The target is the N-acetyltransferase 9-like protein of Nematostella vectensis: MKINSEVALVGNQIILVPYKEKHVPRYHEWMQSPELLEQTASERLMLQQEYDMQQSWLNDENKCTFIVLDKQKWNDNGNNEIESMAGDVNLFFNDPDDLHVAEIEIMIAEPSSRGRGLGKEALLIMMSYGISKLHVNRFTAKIGHDNEPSLSLFNKLGFTKISESEVFKEVTLKFDSNNFTNLTADVTELHYPIKTQA

The starting nanobody, numbered sequentially rather than by an antibody scheme, is: QLQLVESGGGLVQAGGSLRLSCTASGSADLMGWFRQGPGKEREFVAYIFVAIGVTYYADSVKGRFTISRDNAKNTLYLQMNSLKSEDTAVYYCAAFLRGRYYWDVWGKGTRVTVSS

Folding the sequences together gives this model.
Amino acid sequence: MKINSEVALVGNQIILVPYKEKHVPRYHEWMQSPELLEQTASERLMLQQEYDMQQSWLNDENKCTFIVLDKQKWNDNGNNEIESMAGDVNLFFNDPDDLHVAEIEIMIAEPSSRGRGLGKEALLIMMSYGISKLHVNRFTAKIGHDNEPSLSLFNKLGFTKISESEVFKEVTLKFDSNNFTNLTADVTELHYPIKTQA
Amino acid sequence: QLQLVESGGGLVQAGGSLRLSCTASGSADLMGWFRQGPGKEREFVAYIFVAIGVTYYADSVKGRFTISRDNAKNTLYLQMNSLKSEDTAVYYCAAFLRGRYYWDVWGKGTRVTVSS
């Protein structure tokens, strides 16, 4: 999506940055993991196909993607963006009959960035951005039956089950944006690329 | 909900050509063609990245088949040249609508029969 391609969102523990060509090699390394492919319902790609997918997402107004940076790593490594990459968070506008419904997805791929609440904060910041900038009034999430970490995370945020698919072995959850008033996301919006102090 | 409708199948002699069409009711990330021959499993033929126009082909059809898209008509094409008897199959249009690499919408298929 072009609208977020020059935006960075700075939270307490994370920084969300636009998905750019420079991130593709590390993203591709994540997608070589059988565990992450299963958890995200993804097929393996060759590196060039990963570059093509990044360009496709950038040029698709129905896809809003941020790379999640681990802010502790960012502060500790001299603001090295690639070495700070922890995962991604996405909004997908898949319903042509309702442009205000978005599917939200989160992946914390780096083992050293898991278990510290980074996924929760990334979801909260992305939901806030989606509501205010993209006019999302309802979120959905499709999560594999066996993905207990994601199921627990979305349940804690107030997502509720609406259906199950035996064919895809997944659960569909929902969240009404009106319920976001019970949640908080401390975020500062900056221009990307992030200007670092010399 | 996205719907895909194929057309253009038929009977053709070996060495001949056909053009398949697939009209989509909405947008998708990737669109592609798959086929299922008699007694065989469904196999990949070609796909295109809708937003950027980049294409990929199965080795068995590379150089003979061309995938393309008319964005104004929201229509996917498969130009099939130099057809062989082993190209006989039901051809399916498919699309990615969800955020990751997953083919979740399929057409009903169109039959192509290549006679020797």

All structures and binding effects described here are computed predictions, and none has been measured.

The first mutant changes binder Val54 to Asn, in the second complementarity-determining region (CDR2), and is predicted to be neutral. Valine rests against Asp52 on a target helix. The asparagine mutant cannot be placed reliably on the target, so its contacts are unknown. The starting design remains the running best.

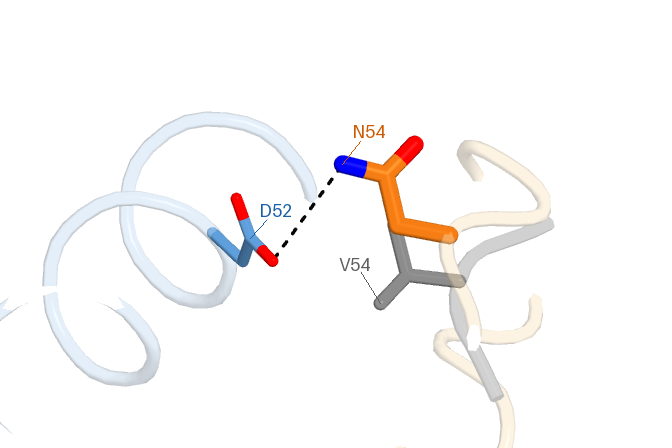
Binder Val54 to Asn beside target Asp52, with the old side chain in gray, the new one in orange and target residues in blue. Dashes in these pictures mark polar contacts in a single prediction; only those that persist from model to model count as bonds in the text.

In the binder's CDR3, Tyr101 to Ile is predicted to diminish binding. Tyrosine lies against target Glu43, Leu45 and Met53 and forms a hydrogen bond with Glu50. Isoleucine has no polar group to offer that carboxylate, which may account for the loss, although the mutant complex is too uncertain to confirm it.

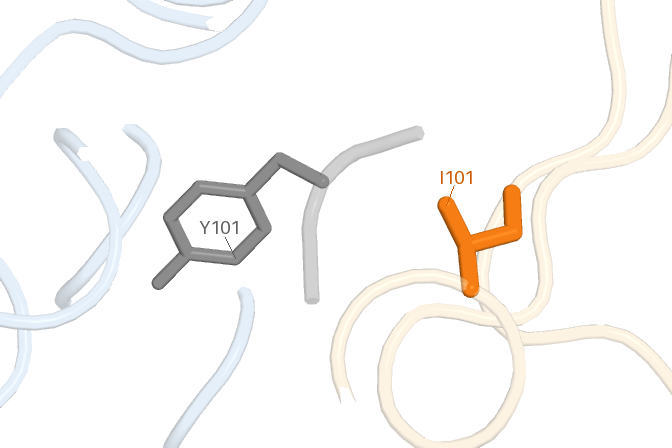
Binder Tyr101 to Ile, with the old binder overlaid on the new pose and no target residue near enough to draw.

With Tyr101 to Arg, the nanobody is predicted to bind more tightly. The hydrogen bond to target Glu50 becomes a salt bridge, and the arginine settles against Met31 and Ser42 while its backbone hydrogen-bonds to that of Glu43. A long, positively charged side chain appears to suit this acidic patch. Nearby charges rearrange too: binder Arg98 exchanges target Glu170 for Asp60 and escapes the like charge of Lys142, while binder Arg100 loses its salt bridge to target Glu105. This mutant becomes the running best.

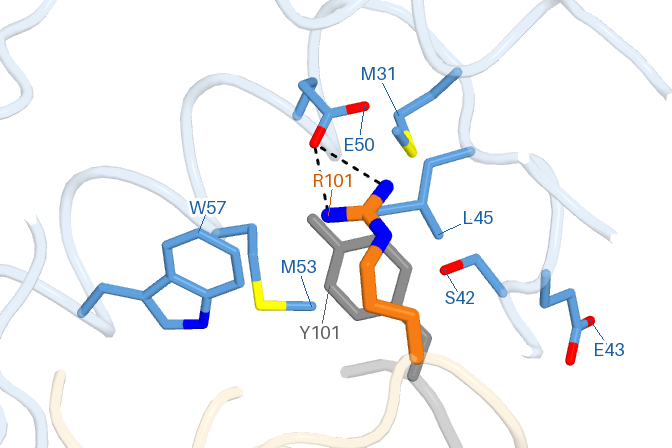
Binder Tyr101 to Arg among target Met31, Ser42, Glu43, Leu45, Glu50 and Met53.

Binder Tyr56 to His, at the edge of CDR2, is predicted to be strongly deleterious. Tyrosine covers Gln49 and Asp52 on the target helix and hydrogen-bonds to the aspartate. No dependable arrangement emerges for histidine, but its shorter reach may prevent it from supplying both the packing and the bond.

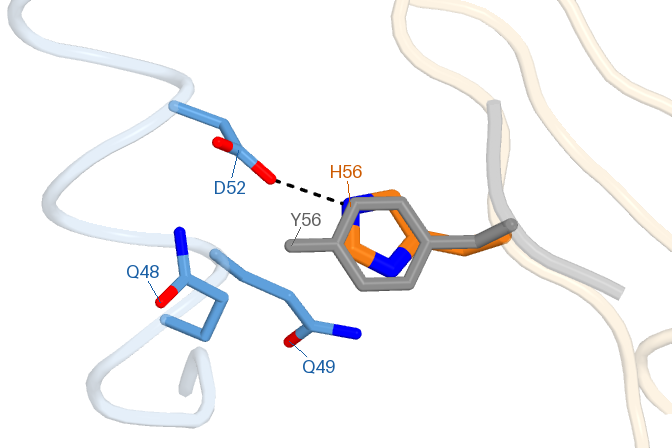
Binder Tyr56 to His near target Gln48, Gln49 and Asp52.

Changing binder Val54 to Ile leaves predicted binding about the same. In the running best, valine only grazes target Asp52, and the larger isoleucine makes fuller contact. Binder Tyr102 also gains contact with target Glu43 and Phe168, and binder Trp103 a hydrogen bond to that glutamate. These additions bring no evident advantage, and valine stays.

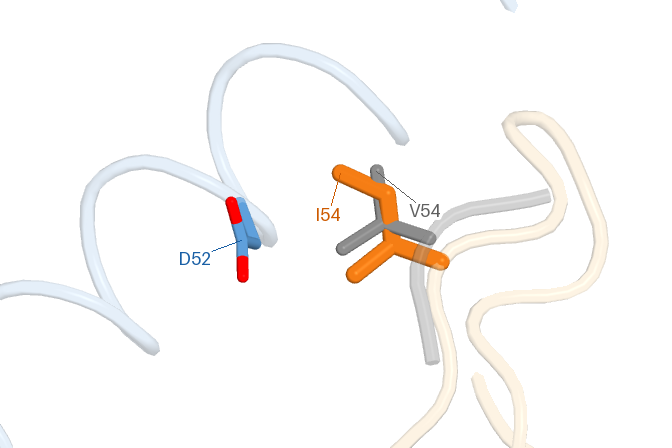
Binder Val54 to Ile next to target Asp52.

The mutant carrying Arg101 to Leu comes out behind in the prediction. Leucine leans on target Thr40 and Ala41 and makes a backbone hydrogen bond with Ser42, but cannot replace the salt bridge to Glu50. Binder Arg98 takes over that glutamate and gives up target Asp60. Hydrophobic contact at position 101 seems a poor exchange for the arginine's charge and reach.

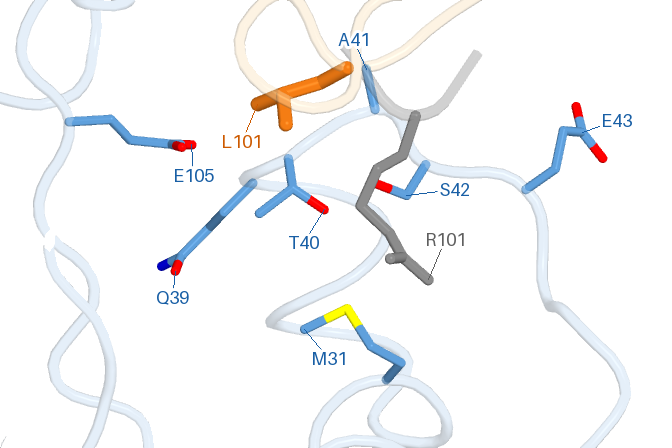
Binder Arg101 to Leu with target Met31, Thr40, Ala41, Ser42 and Glu43.

Gly99 to Tyr, also in the binder's CDR3, is predicted to diminish binding. Glycine scarcely meets target Phe92 and Glu105, whereas tyrosine contacts both, along with Asn94, Glu103 and Lys142, and hydrogen-bonds to the lysine. The richer contacts do not explain the result. The loop may need glycine's flexibility, or the cost may lie elsewhere, as binder Arg98 loses its packing against target Asp60.

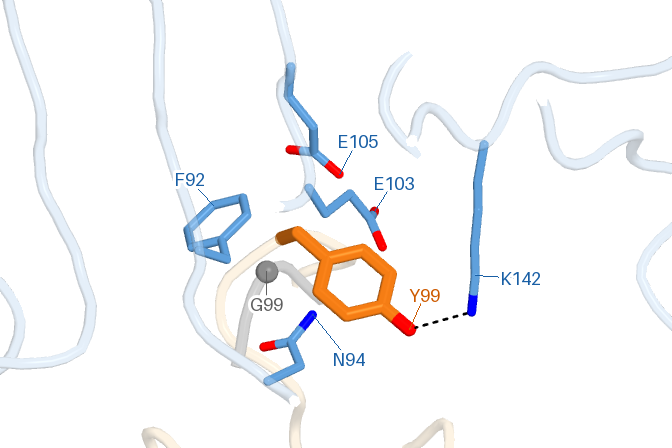
Binder Gly99 to Tyr amid target Phe92, Asn94, Glu103, Glu105 and Lys142.

After the substitution of Arg100 to Gln, the nanobody is predicted to bind more weakly. Arginine forms a salt bridge with target Glu170, despite lying near the positive Lys142. Glutamine only brushes target Phe92, Asn94, Glu103 and Glu105. The whole binder also shifts, and its Tyr47 loses a hydrogen bond to target Gln49, so the effect cannot be assigned to the missing salt bridge alone.

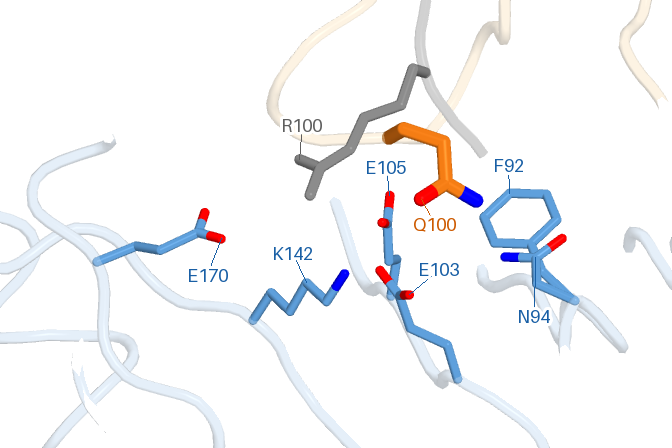
Binder Arg100 to Gln with target Phe92, Asn94, Glu103, Glu105, Lys142 and Glu170.

Binder Arg101 to Ser comes out far behind in the prediction. The mutant has no trustworthy placement, so any explanation rests on chemistry: serine is uncharged and probably too short to reproduce either the arginine's pairing with target Glu50 or its packing against Met31 and Ser42.

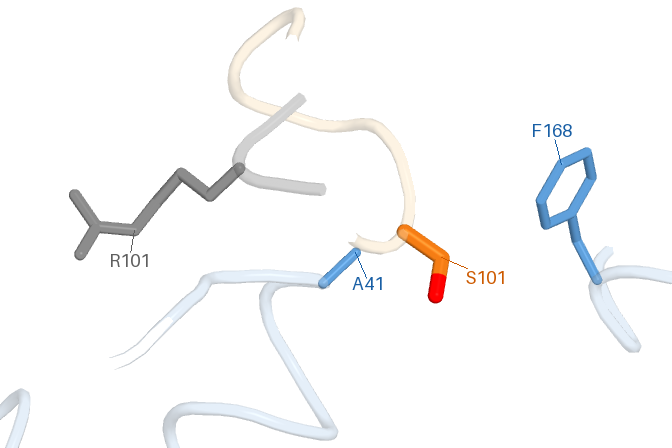
Binder Arg101 to Ser near target Ala41 and Phe168, with the old binder superimposed on the new pose.

In CDR2, binder Ile52 to Tyr is predicted to diminish binding greatly. Isoleucine fits along the target helix, touching Asp52, Gln55, Ser56 and Asn59. A long, rigid aromatic side chain may not fit the same space, though the mutant's geometry is too doubtful to show a particular clash.

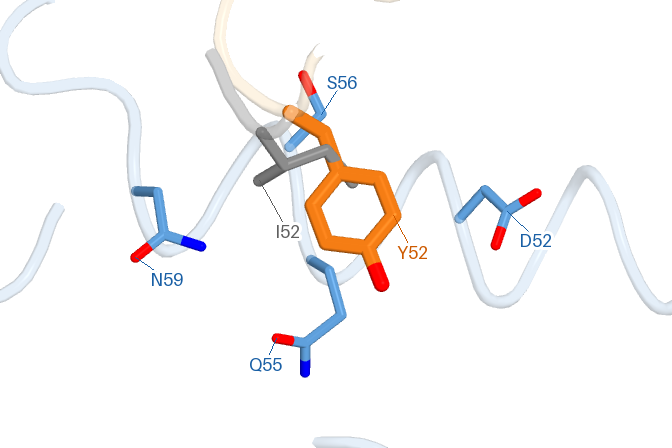
Binder Ile52 to Tyr alongside target Asp52, Gln55, Ser56 and Asn59.

Binder Tyr47 to Glu, on the strand leading into CDR2, is predicted to be deleterious. Both side chains hydrogen-bond to target Gln49, so that bond does not explain the difference. Added negative charge may be unwelcome near an acidic helix, and the salt bridge from binder Arg98 to target Asp60 is also lost, although binder Arg100 gains one to target Glu103.

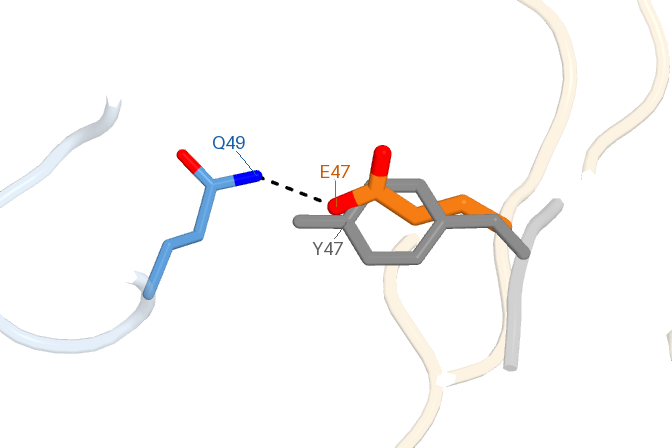
Binder Tyr47 to Glu beside target Gln49.

The Arg101 to Asp mutant is predicted to bind more weakly. Aspartate still touches target Met31 and finds a hydrogen bond to Gln32, but it sets a negative charge near Glu50, where arginine makes a salt bridge. Repulsion probably contributes. Charge cannot be the whole story, however, since neutral serine carries the larger predicted penalty.

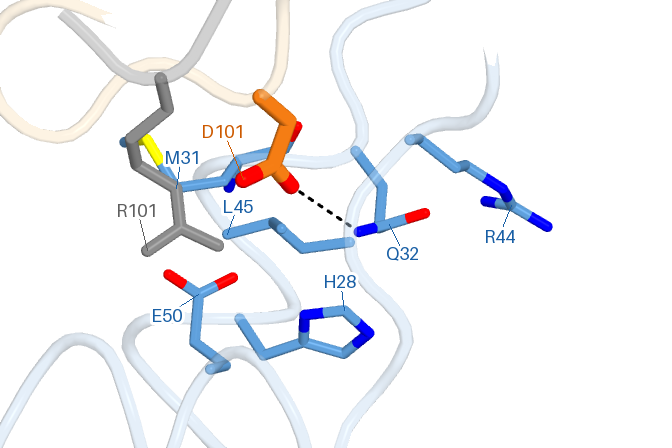
Binder Arg101 to Asp near target Met31, Gln32 and Glu50, with the old binder overlaid on the new pose.

Further along CDR3, binder Trp103 to Arg comes out level in the prediction. Tryptophan makes only glancing contact with target Glu43, while arginine reaches Phe168 and pairs with Glu170. The binder moves, however, and the hydrogen bond between its Tyr47 and target Gln49 is among the contacts lost. Gains and losses may cancel, and the substitution is not kept.

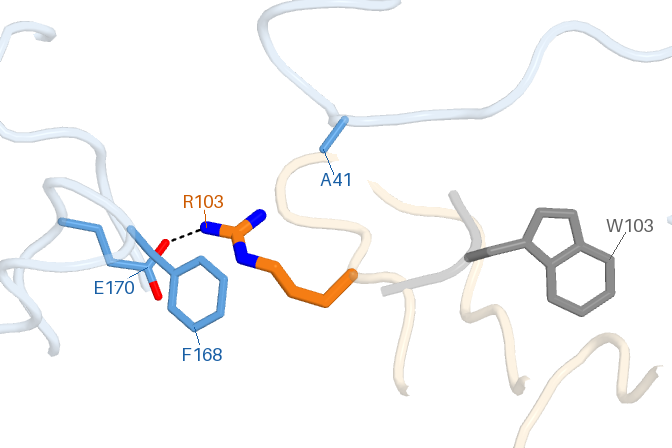
Binder Trp103 to Arg with target Ala41, Phe168 and Glu170, the old binder superimposed on the new pose.

Ala51 to Val, in the binder's CDR2, is predicted to boost binding. Alanine touches target Ser56, whereas valine lies against Asn59 and Asp60, where the helix gives way to a loop. Binder Ile52 gives up its own contact with target Asn59, and binder Asp104 gains one with target Phe168. A little more nonpolar bulk seems to fill the space at the helix end better. Val51 joins Arg101 in the running best.

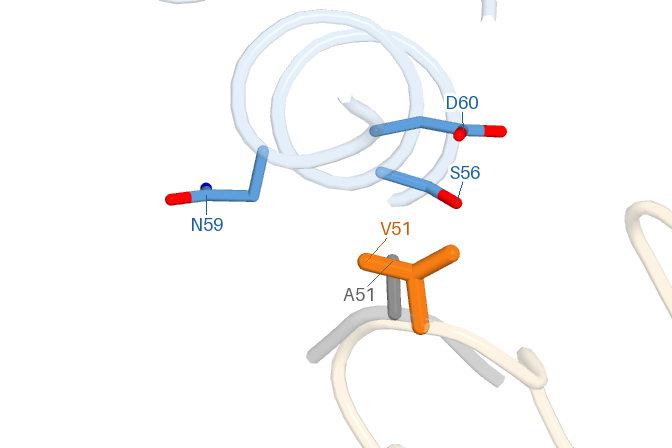
Binder Ala51 to Val beside target Ser56, Asn59 and Asp60.

At the same position, Val51 to Ser is predicted to be strongly deleterious. Serine hydrogen-bonds to both the side chain and the backbone of target Ser56 and touches Asn59, but lacks valine's contact with Asp60. The new bonds may not repay the cost of taking water away from a hydroxyl group. Together, alanine, valine and serine suggest a site that rewards nonpolar packing despite its polar surroundings.

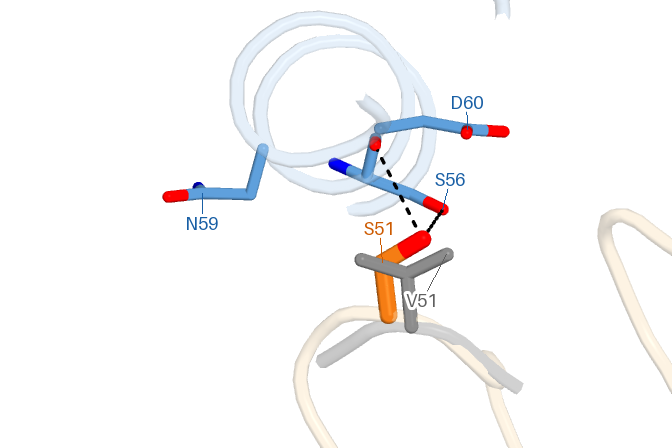
Binder Val51 to Ser beside target Ser56, Asn59 and Asp60.

In CDR1, binder Asp29 to Glu comes out ahead in the prediction. Aspartate rests on target Met53, close to the like charge of Asp60. Glutamate instead accepts a hydrogen bond from target Trp57 and forms a salt bridge with Lys63, while binder Phe49 gains contact with target Ser56. The extra methylene apparently carries the same charge from a repulsive setting to a complementary one. Glu29 is carried forward in the running best.

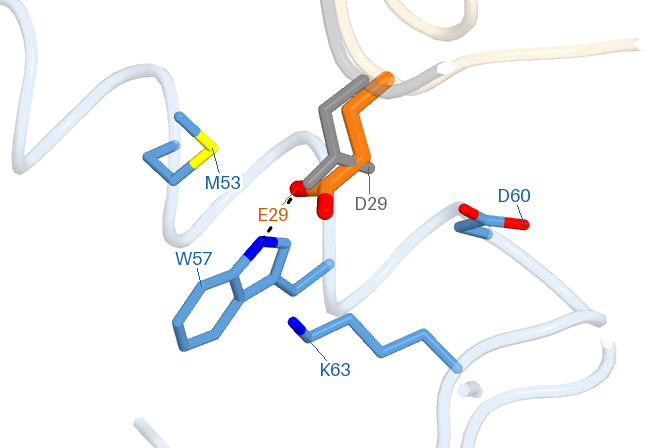
Binder Asp29 to Glu among target Met53, Trp57, Asp60 and Lys63.

Binder Arg101 to Tyr restores the starting residue in this new background and is predicted to diminish binding. Tyrosine now hydrogen-bonds to target Tyr27 and lies against Met31 and Trp57, but the salt bridge to Glu50 is gone, as is the one between binder Glu29 and target Lys63. Arginine is thus favored over tyrosine in both backgrounds, plausibly for its charge.

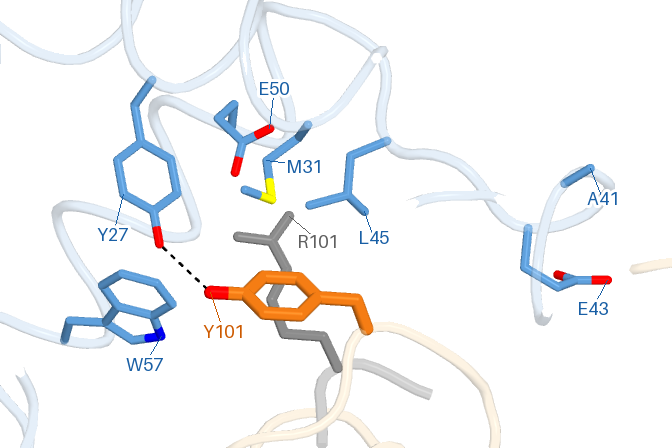
Binder Arg101 to Tyr with target Tyr27, Met31, Glu43, Glu50 and Trp57.

With Asp104 to Trp, near the end of CDR3, the nanobody is predicted to bind much more weakly. Aspartate touches target Phe168, whereas tryptophan lies against Glu43 and hydrogen-bonds to it. Elsewhere, binder Glu29, Phe49 and Arg98 lose their respective interactions with target Lys63, Ser56 and Phe92. Accommodating the bulky ring seems to disturb more of the interface than its local contacts repay.

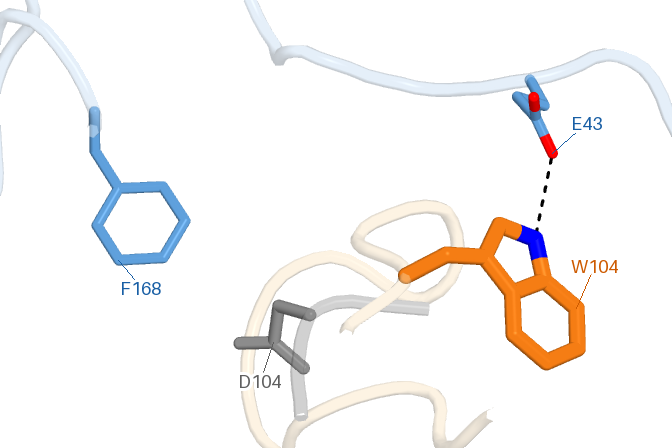
Binder Asp104 to Trp with target Glu43 and Phe168.

Binder Arg100 to Asn is predicted to be neutral, and the running best is unchanged. Arginine pairs with target Glu170 and contacts Phe168, while asparagine merely skims Glu105. Relief from the like charge of target Lys142 may offset those losses. The salt bridge therefore looks dispensable here, and the earlier penalty for glutamine may reflect its shifted pose or different background.

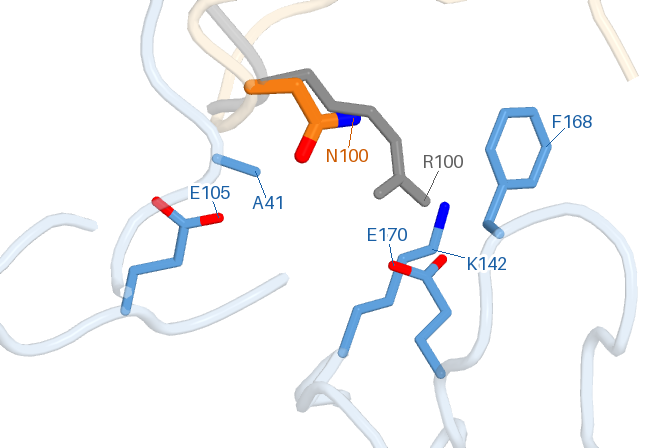
Binder Arg100 to Asn among target Ala41, Glu105, Lys142, Phe168 and Glu170.

The best design overall combines Asp29 to Glu, Ala51 to Val and Tyr101 to Arg. It comes out far ahead of the starting nanobody in the prediction, and its interface is modelled with confidence. Its sequence is: QLQLVESGGGLVQAGGSLRLSCTASGSAELMGWFRQGPGKEREFVAYIFVVIGVTYYADSVKGRFTISRDNAKNTLYLQMNSLKSEDTAVYYCAAFLRGRRYWDVWGKGTRVTVSS

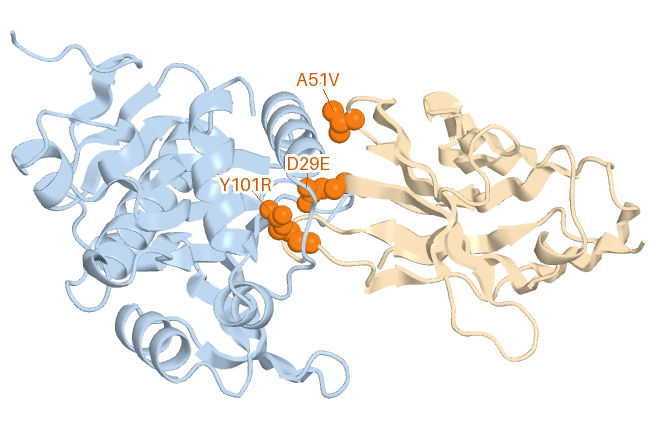
The final complex, with the target in pale blue, the binder in pale orange and the side chains that differ from the start as orange spheres.

Against this target, the predictions favor a binder that fits closely along the helix from Gln48 to Asn59 and places complementary charges around it. Binder position 101 does best with arginine, which reaches target Glu50 while contacting Met31 and the loop at Ser42 and Glu43. Binder position 29 prefers glutamate, long enough to engage target Trp57 and Lys63. Along the helix, the favored binder residues are branched and nonpolar at Val51 and Ile52, and aromatic with a hydrogen-bonding hydroxyl at Tyr47 and Tyr56. Binder Phe49 against the helix and Arg98 paired with target Asp60 also belong to the modelled interface, though neither is tested by substitution.

Binder positions 54 and 103 tolerate the changes tried without gaining from them, and position 100 gives mixed results. The predictions argue against replacing Arg101 or Tyr56, against serine at 51 or glutamate at 47, and against large aromatic side chains at 52, 99 and 104. They favor modest adjustments of reach and charge that preserve the surrounding interface over new contacts won at its expense.